Fitting a helical minibinder to a Streptomyces H-type lectin domain

The site on this H-type lectin domain-containing protein from Streptomyces posed a problem of mixed chemistry. Its strands presented aliphatic and aromatic side chains, interspersed with threonines and backbone polar groups. A binder had to cover the greasy surface without leaving buried polar atoms short of partners. All structures and binding effects described here came from prediction rather than measurement.

The target sequence: MSFIQTGKIDLRSDDPIETSGGNTSTFTRVTFPSPFPPGSNVVVFPLTQTFNGPETPGIRVHDVTNTGFLIRLNEVYAGAAKSDGKHTTETIGWLAATV

The starting design, an 82-residue minibinder: SKELSKKQRALARRLIRRLDNLKKAFGKHNKEAEQIIDGYKQQFLNSLKYSGDPDKVIASYSDKISLLEEVAKANGYKVESN

Here is the predicted structure of the unmutated complex.
């Protein structure tokens, strides 16, 4: 019996990089089409699937539960330089699964 | 592009083989999962090419690959081991 779901979400960032943790006000919530069973240990694998900005953006995933997770783009570096955290819209694919 | 050491190239080739085996195993069950794993392979190769710290790239993807292998095991997928 397989407990794997996949999906896509379009994300952009208009915010500075997040380096301190704890504040999720800039995150977007993804709700799974079908919740995993309560108490499941869920892992999430995000992937940028488009090349609209000049760099592959960093991705931050938080608060993974059986019903969903929080996500944002968090580009820390643009090449060798620190990024300003902004990134144009990309399509982010995700795979969620129980372990 | 940055030049990898002999050791780094060997580690990278093993990770690529593991990703290809995961792609095959997931692909038998879920085409969308296969596409995501293929994307991780492409992102790994690109990250190695442009990274100032290839050891960190290798370590990060080794952890991701190990976790995907755990997912496959938990779902009864057969993953070749070479």
């Amino acid at each position: 019996m397989s407990f794997i779901q996949t999906g896509k979400i379009d994300l952009r960032s208009d915010d500075p990089i997040e380096t301190s943790g704890g504040n999720t006000s800039t995150f977007t919530r993804v709700t799974f089409p079908s919740p995993f069973p309560p108490g499941s240990n869920v892992v999430v694998f995000p992937l940028t699937q488009t090349f609209n900005g000049p760099e592959t953006p960093g991705i931050r995933v938080h608060d993974v539960t059986n019903t969903g997770f929080l996500i944002r783009l968090n580009e820390v570096y643009a090449g060798a330089a620190k990024s300003d955290g902004k990134h144009t819209t990309e399509t982010i694919g995700w795979l969620a699964a129980t372990v | 592009s940055k030049e990898l050491s002999k050791k780094q190239r060997a580690l990278a080739r093993r990770l690529i083989r593991r990703l290809d085996n995961l792609k095959k195993a997931f692909g038998k069950h879920n085409k969308e999962a296969e596409q995501i794993i293929d994307g991780y392979k492409q992102q790994f190769l690109n990250s190695l090419k442009y990274s100032g710290d290839p050891d960190k790239v290798i370590a990060s993807y080794s952890d991701k690959i190990s976790l995907l292998e755990e997912v496959a095991k938990a779902n009864g997928y057969k993953v070749e081991s070479n």

In the starting model, the binder's first helix placed Phe26 on the target's Ile4. Its second helix lay across the target's Thr6, Trp94, Leu95 and the stretch from Phe45 to Leu47. Its third covered Val43, Phe45, Ala97 and Val99 and reached the target's N-terminus. Each mutant was built on, and compared with, the best design so far.

The first mutant had histidine in place of Tyr40, a second-helix residue that packed on the target's Phe45, Pro46 and Leu47 and hydrogen-bonded to the Pro46 backbone. It scored about level with the starting design, which was retained. Histidine gave up the packing on Pro46 but kept the hydrogen bond and the other neighbors, suggesting that a smaller ring could serve if it carried a donor.

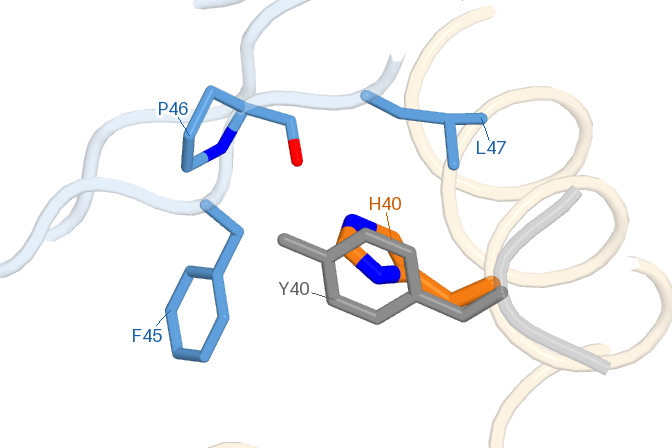
Histidine in place of Tyr40 beside the target's Phe45, Pro46 and Leu47, with the old side chain gray, the new one orange and target residues blue. Each close-up shows one of several predicted models, with close polar atoms joined by dashes; only those that persist from model to model count as bonds in the text.

Next came tryptophan in place of Phe26, which lay on the target's Ile4, together with tyrosine in place of Gln43, which lay on its Leu47. This mutant underperformed badly in silico and was dropped. No reliable binding pose emerged. Either larger side chain might have crowded the interface, but their effects could not be separated.

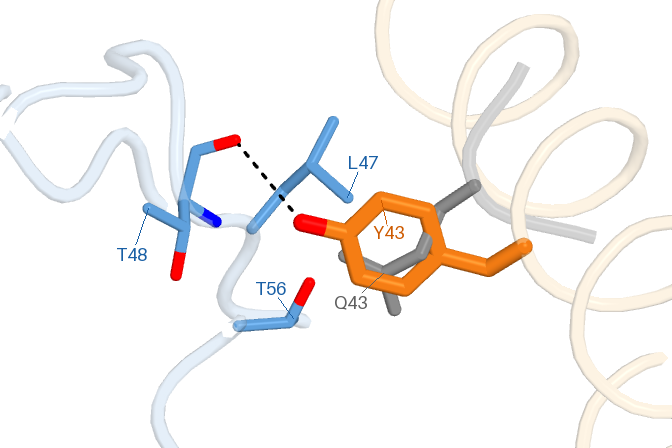
Tyrosine in place of Gln43, with the target's Leu47, Thr48 and Thr56.

On the third helix, glutamine was put in place of Asn75, which had packed against the target's Ser2 and Ile4 and hydrogen-bonded to Ser2 and the Phe3 backbone. The mutation was expected to enhance affinity, and this became the best design so far. Gln75 let go of Ser2, kept Ile4 and the Phe3 bond, and added hydrogen bonds to both the backbone and side chain of Thr98. The extra methylene probably let the amide bridge the two ends of the target chain.

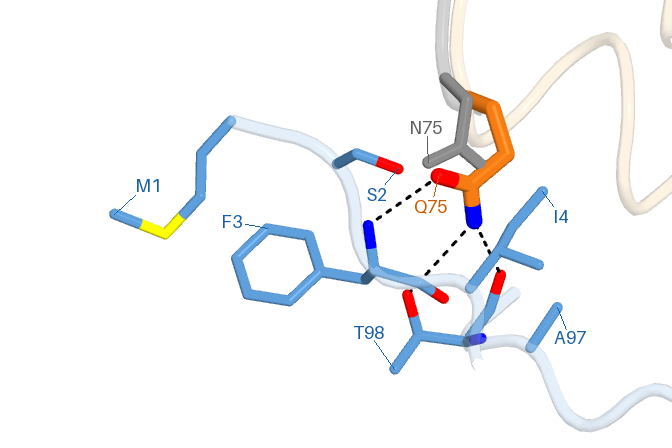
Glutamine in place of Asn75, among target residues including Ser2, Phe3, Ile4 and Thr98.

Methionine was then tried in place of Gly39, a second-helix residue that only grazed the target's Leu47. The mutant was inferior by the score and was set aside. Met39 packed on Leu47 and Gln49, while the binder's Ala33 lost a contact with the target's Leu95. The added bulk may have shifted the helix, though the contacts offered no clear explanation.

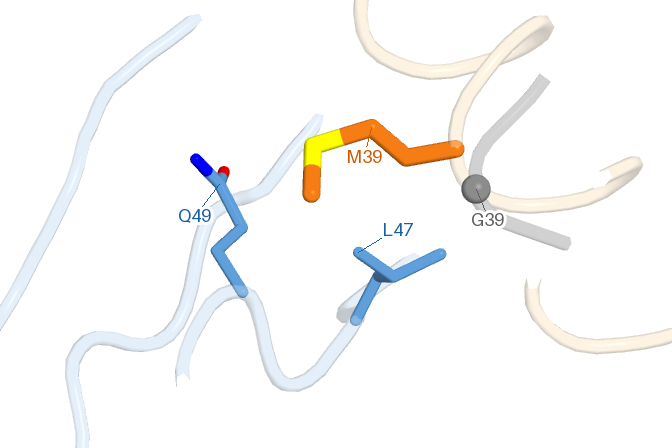
Methionine in place of Gly39, near the target's Leu47 and Gln49.

The following mutant carried phenylalanine in place of Leu68 and arginine in place of Glu70, third-helix residues that packed on the target's Phe45 and Val99, respectively. It outperformed the Gln75 design in silico, and both mutations were carried forward with Gln75. Phe68 stayed on Phe45, Arg70 only brushed Val99, and the binder's Tyr40 regained packing on Pro46 that had lapsed when Gln75 came in. Ring-to-ring packing was a plausible source of the gain, but the altered charge could also have contributed.

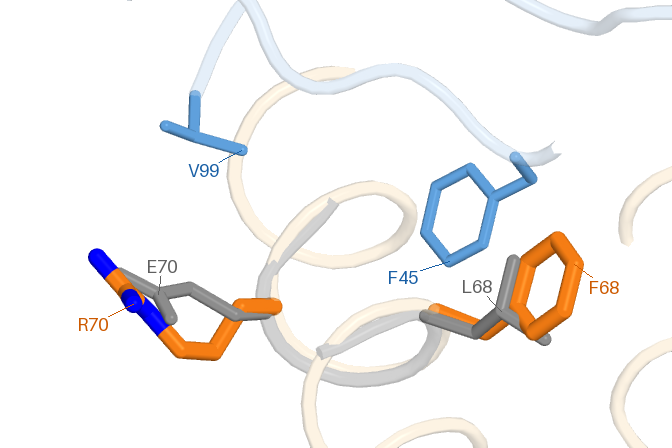
Phenylalanine in place of Leu68 and arginine in place of Glu70, with the target's Phe45 and Val99.

Isoleucine in place of Gln35, on the second helix, was paired with asparagine in place of Ser51, in a loop. Neither original residue had a steady hold on the target. Predicted affinity was essentially unchanged, and the pair was not kept. Ile35 skimmed the target's Leu47 and Gln49, apparently too lightly to matter, and Asn51 found no partner.

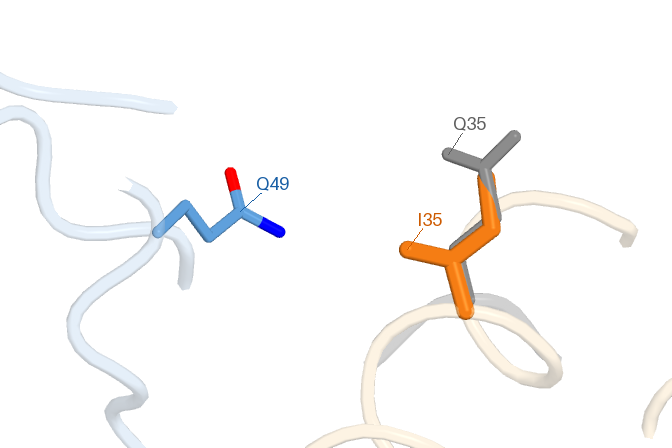
Isoleucine in place of Gln35, near the target's Gln49.

Another mutant combined alanine in place of Glu32, which rested on the target's Thr6, with arginine in place of Asn46, which had no lasting target contact. It scored about even with the best design so far and was not adopted. Ala32 still packed on Thr6 and Arg46 stayed free of the target, so the glutamate's carboxylate seemed dispensable.

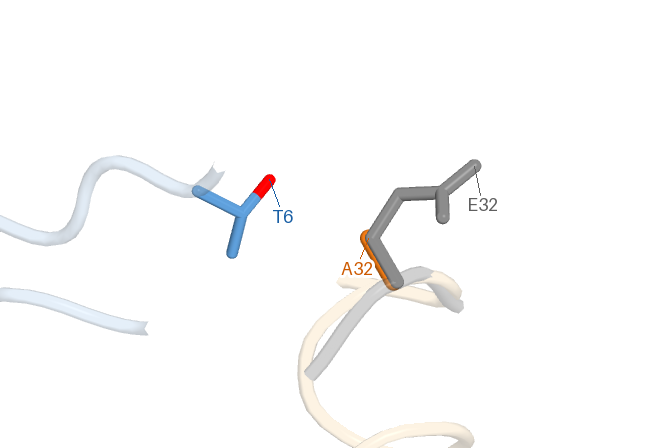
Alanine in place of Glu32, beside the target's Thr6.

Near the binder's C-terminus, alanine went in place of Glu80, a loop residue without a regular partner on the target. The mutant performed much the same in silico, and the glutamate stayed. Alanine made no stable contact either, as might be expected outside the interface.

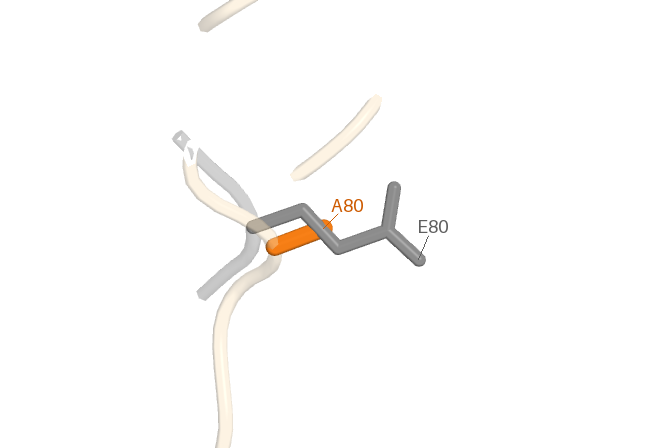
Alanine in place of Glu80, with no target residue close enough to be drawn.

Arginine in place of Lys7 altered a first-helix residue that did not engage the target. By the score the two designs were comparable, so lysine was retained. The arginine preserved the positive charge and likewise stayed clear of the interface.

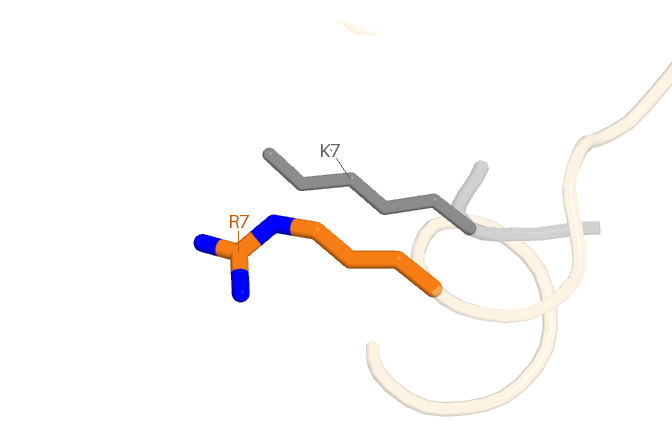
Arginine in place of Lys7, with no target residue within drawing range.

Leucine was then put in place of both Tyr40 and Ser47 of the binder. The tyrosine had packed on the target's Phe45, Pro46 and Leu47 and bonded to the Pro46 backbone, whereas the serine had no steady contact. The mutant scored far below the best design so far and was discarded. Leu40 held only the target's Leu47, and the leucine at binder position 47 gained no partner. Losing the ring and its donor was the likelier cause, although this pair alone could not establish that.

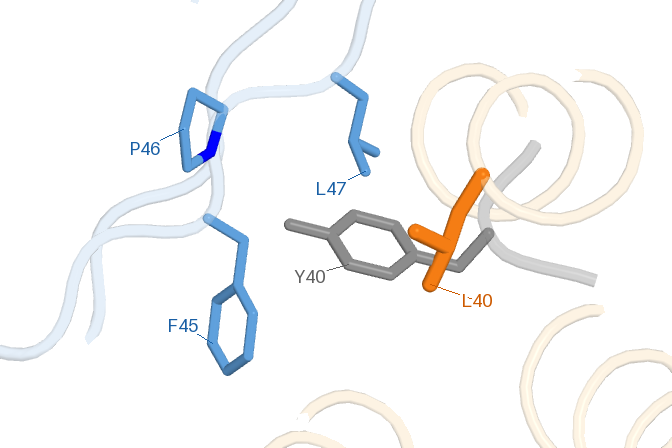
Leucine in place of Tyr40, with the target's Phe45, Pro46 and Leu47.

Phenylalanine in place of Tyr40, made alone, removed just the hydroxyl from the residue that lay on the target's Phe45, Pro46 and Leu47. This was expected to reduce affinity sharply, and it was not kept. The Pro46 hydrogen bond vanished, the ring scarcely reached Leu47, and the binder's Gln75 lost its bond to the Thr98 side chain. Since histidine had been tolerated, the polar group probably anchored the ring against the target.

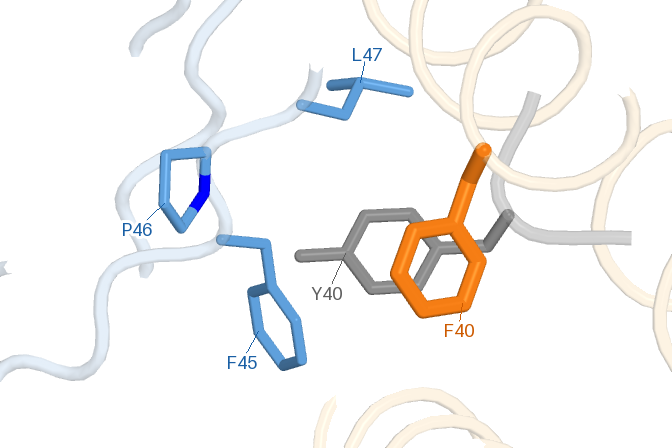
Phenylalanine in place of Tyr40, with the target's Phe45, Pro46 and Leu47.

Valine in place of Tyr40 was combined with tyrosine in place of Gln43. Tyr40 had its usual hold on the target's Phe45 to Leu47, while Gln43 by then only grazed Leu47, Thr48 and Thr56. The mutant was far inferior by the score and was abandoned. It could not be placed on the target with confidence. Valine lacked a side-chain donor, and Tyr43 had appeared in the earlier mutant with no reliable pose, so either could have been responsible.

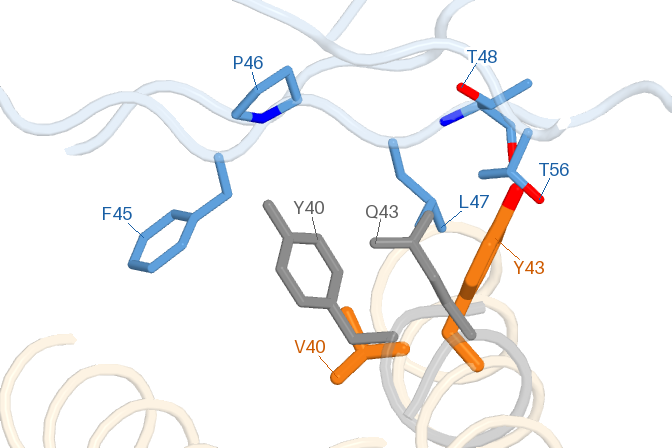
Valine in place of Tyr40 and tyrosine in place of Gln43, with the target's Phe45 to Thr48 and Thr56.

On the third helix, isoleucine was tried in place of Val71, which nestled against the target's Phe45, Ala97 and Val99. It underperformed by a wide margin in silico, so valine remained. Ile71 kept those neighbors and added Ile4, but the binder's Ala74 left Val99 and Gln75 lost its hydrogen bonds to Thr98. The extra carbon probably overfilled a snug space and levered the helix away.

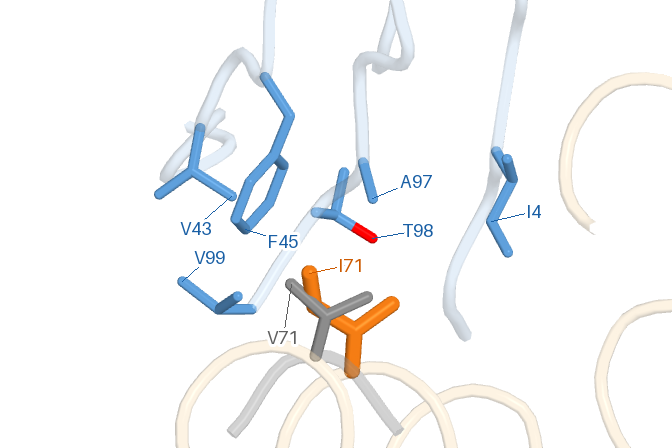
Isoleucine in place of Val71, among target residues including Ile4, Phe45, Ala97 and Val99.

Valine in place of Phe68, which packed on the target's Phe45, came with isoleucine in place of Gln75, which bonded to Phe3 and Thr98. The mutant scored well below the best design so far, a large loss, and was rejected. No trustworthy pose was obtained. Shrinking one side chain and removing the other's amide could each have hurt, and both new residues were beta-branched, which helices tend to disfavor.

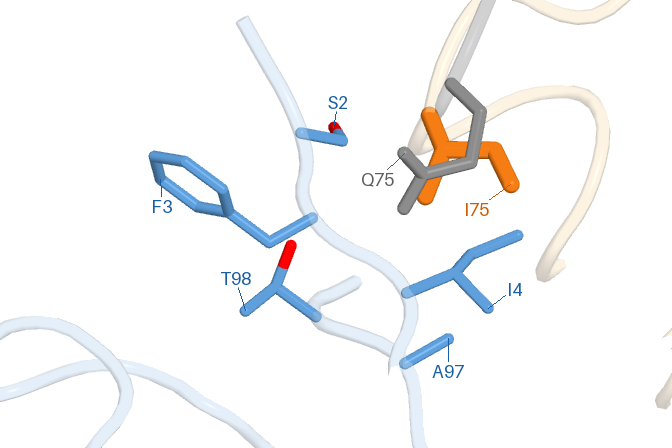
Isoleucine in place of Gln75, near the target's Ser2, Phe3, Ile4, Ala97 and Thr98.

Leucine in place of Ile36, which packed on the target's Trp94 and Leu95, was tested with phenylalanine in place of Arg70, which brushed its Val99. Little change in affinity was predicted, and neither mutation was adopted. Phe70 stayed marginal, yet the modelled interface rearranged. Leu36 moved onto Thr6, Lys8, Leu47 and Gln49 and made a backbone hydrogen bond to Gln49. The binder's Phe26 reached Leu95 and its Gln43 bonded to the Gln49 backbone, while Tyr40 lost Phe45 and its Pro46 bond. The new interactions may have offset those losses.

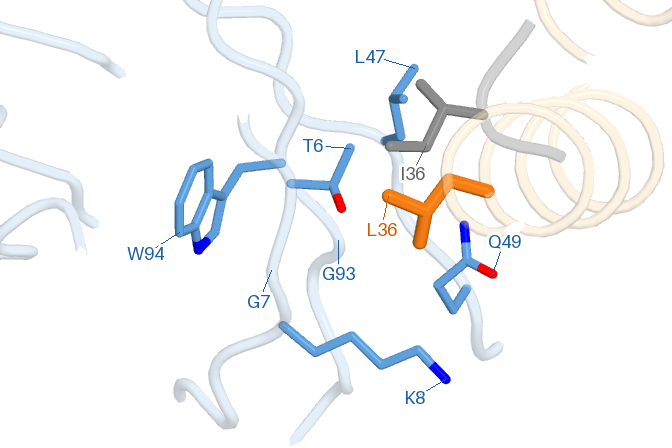
Leucine in place of Ile36, among target residues including Thr6, Lys8, Leu47, Gln49 and Trp94.

Serine in place of Glu32 changed the second-helix residue lying on the target's Thr6. The mutant was on a par with the best design so far in silico and was not kept. Serine packed on Thr6 as alanine had, again suggesting that neither length nor charge mattered much here.

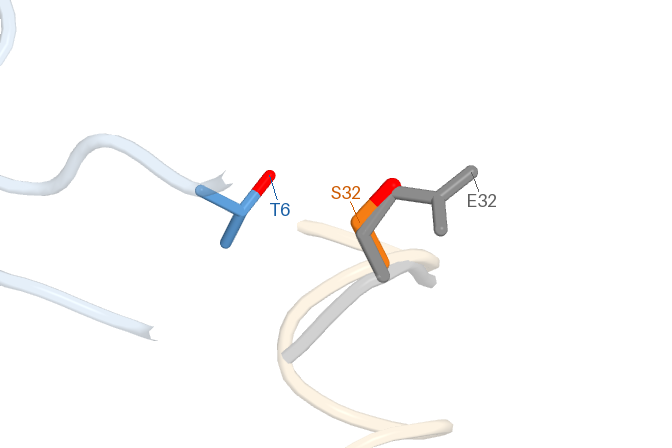
Serine in place of Glu32, beside the target's Thr6.

Glycine in place of Glu32, the partner of the target's Thr6, was paired with aspartate in place of Gly52, a loop residue with no steady target contact. The result was again a near tie by the score, and neither was carried forward. Gly32 hardly touched Thr6 and Asp52 found no partner, so even the packing on Thr6 appeared to contribute little.

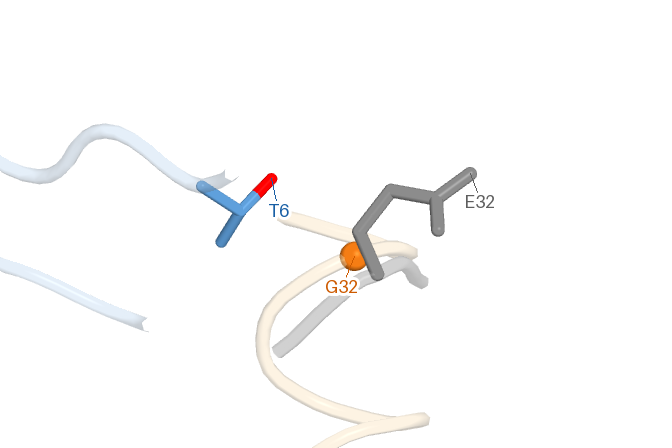
Glycine in place of Glu32, near the target's Thr6.

The best design overall carried phenylalanine in place of Leu68, arginine in place of Glu70 and glutamine in place of Asn75. It scored far above the starting design, and its interface was predicted with confidence.

Its sequence: SKELSKKQRALARRLIRRLDNLKKAFGKHNKEAEQIIDGYKQQFLNSLKYSGDPDKVIASYSDKISLFERVAKAQGYKVESN

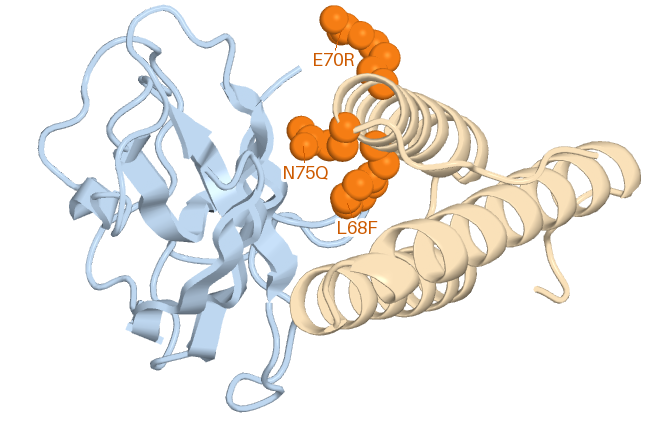
The whole final complex, with the target pale blue, the binder pale orange and the side chains that differ from the start as orange spheres.

Taken together, the predictions favored hydrophobic cover of the target's Phe45 and its neighbors, held in register by well-placed hydrogen bonds. Binder position 40 did best with a ring able to donate to the Pro46 backbone, either tyrosine or histidine. At position 75, glutamine was preferred to asparagine, linking Phe3 and Thr98. Position 71 favored the compact valine against Phe45, Ala97 and Val99. Phenylalanine at 68 suited Phe45, although its benefit was seen only alongside Arg70. The binder's Phe26, Ile36, Leu67, Ala74 and Tyr77 completed the nonpolar cover, while position 32 and the tested sites outside the interface were tolerant.

The predictions argued against a purely nonpolar residue at 40 and extra bulk at 39 or 71. Less firmly, because they were tested only in pairs, they disfavored tryptophan at 26, tyrosine at 43, valine at 68 and isoleucine at 75. Added hydrophobic contact was no guarantee of better predicted binding, particularly when it came at the cost of the hydrogen bonds to Thr98.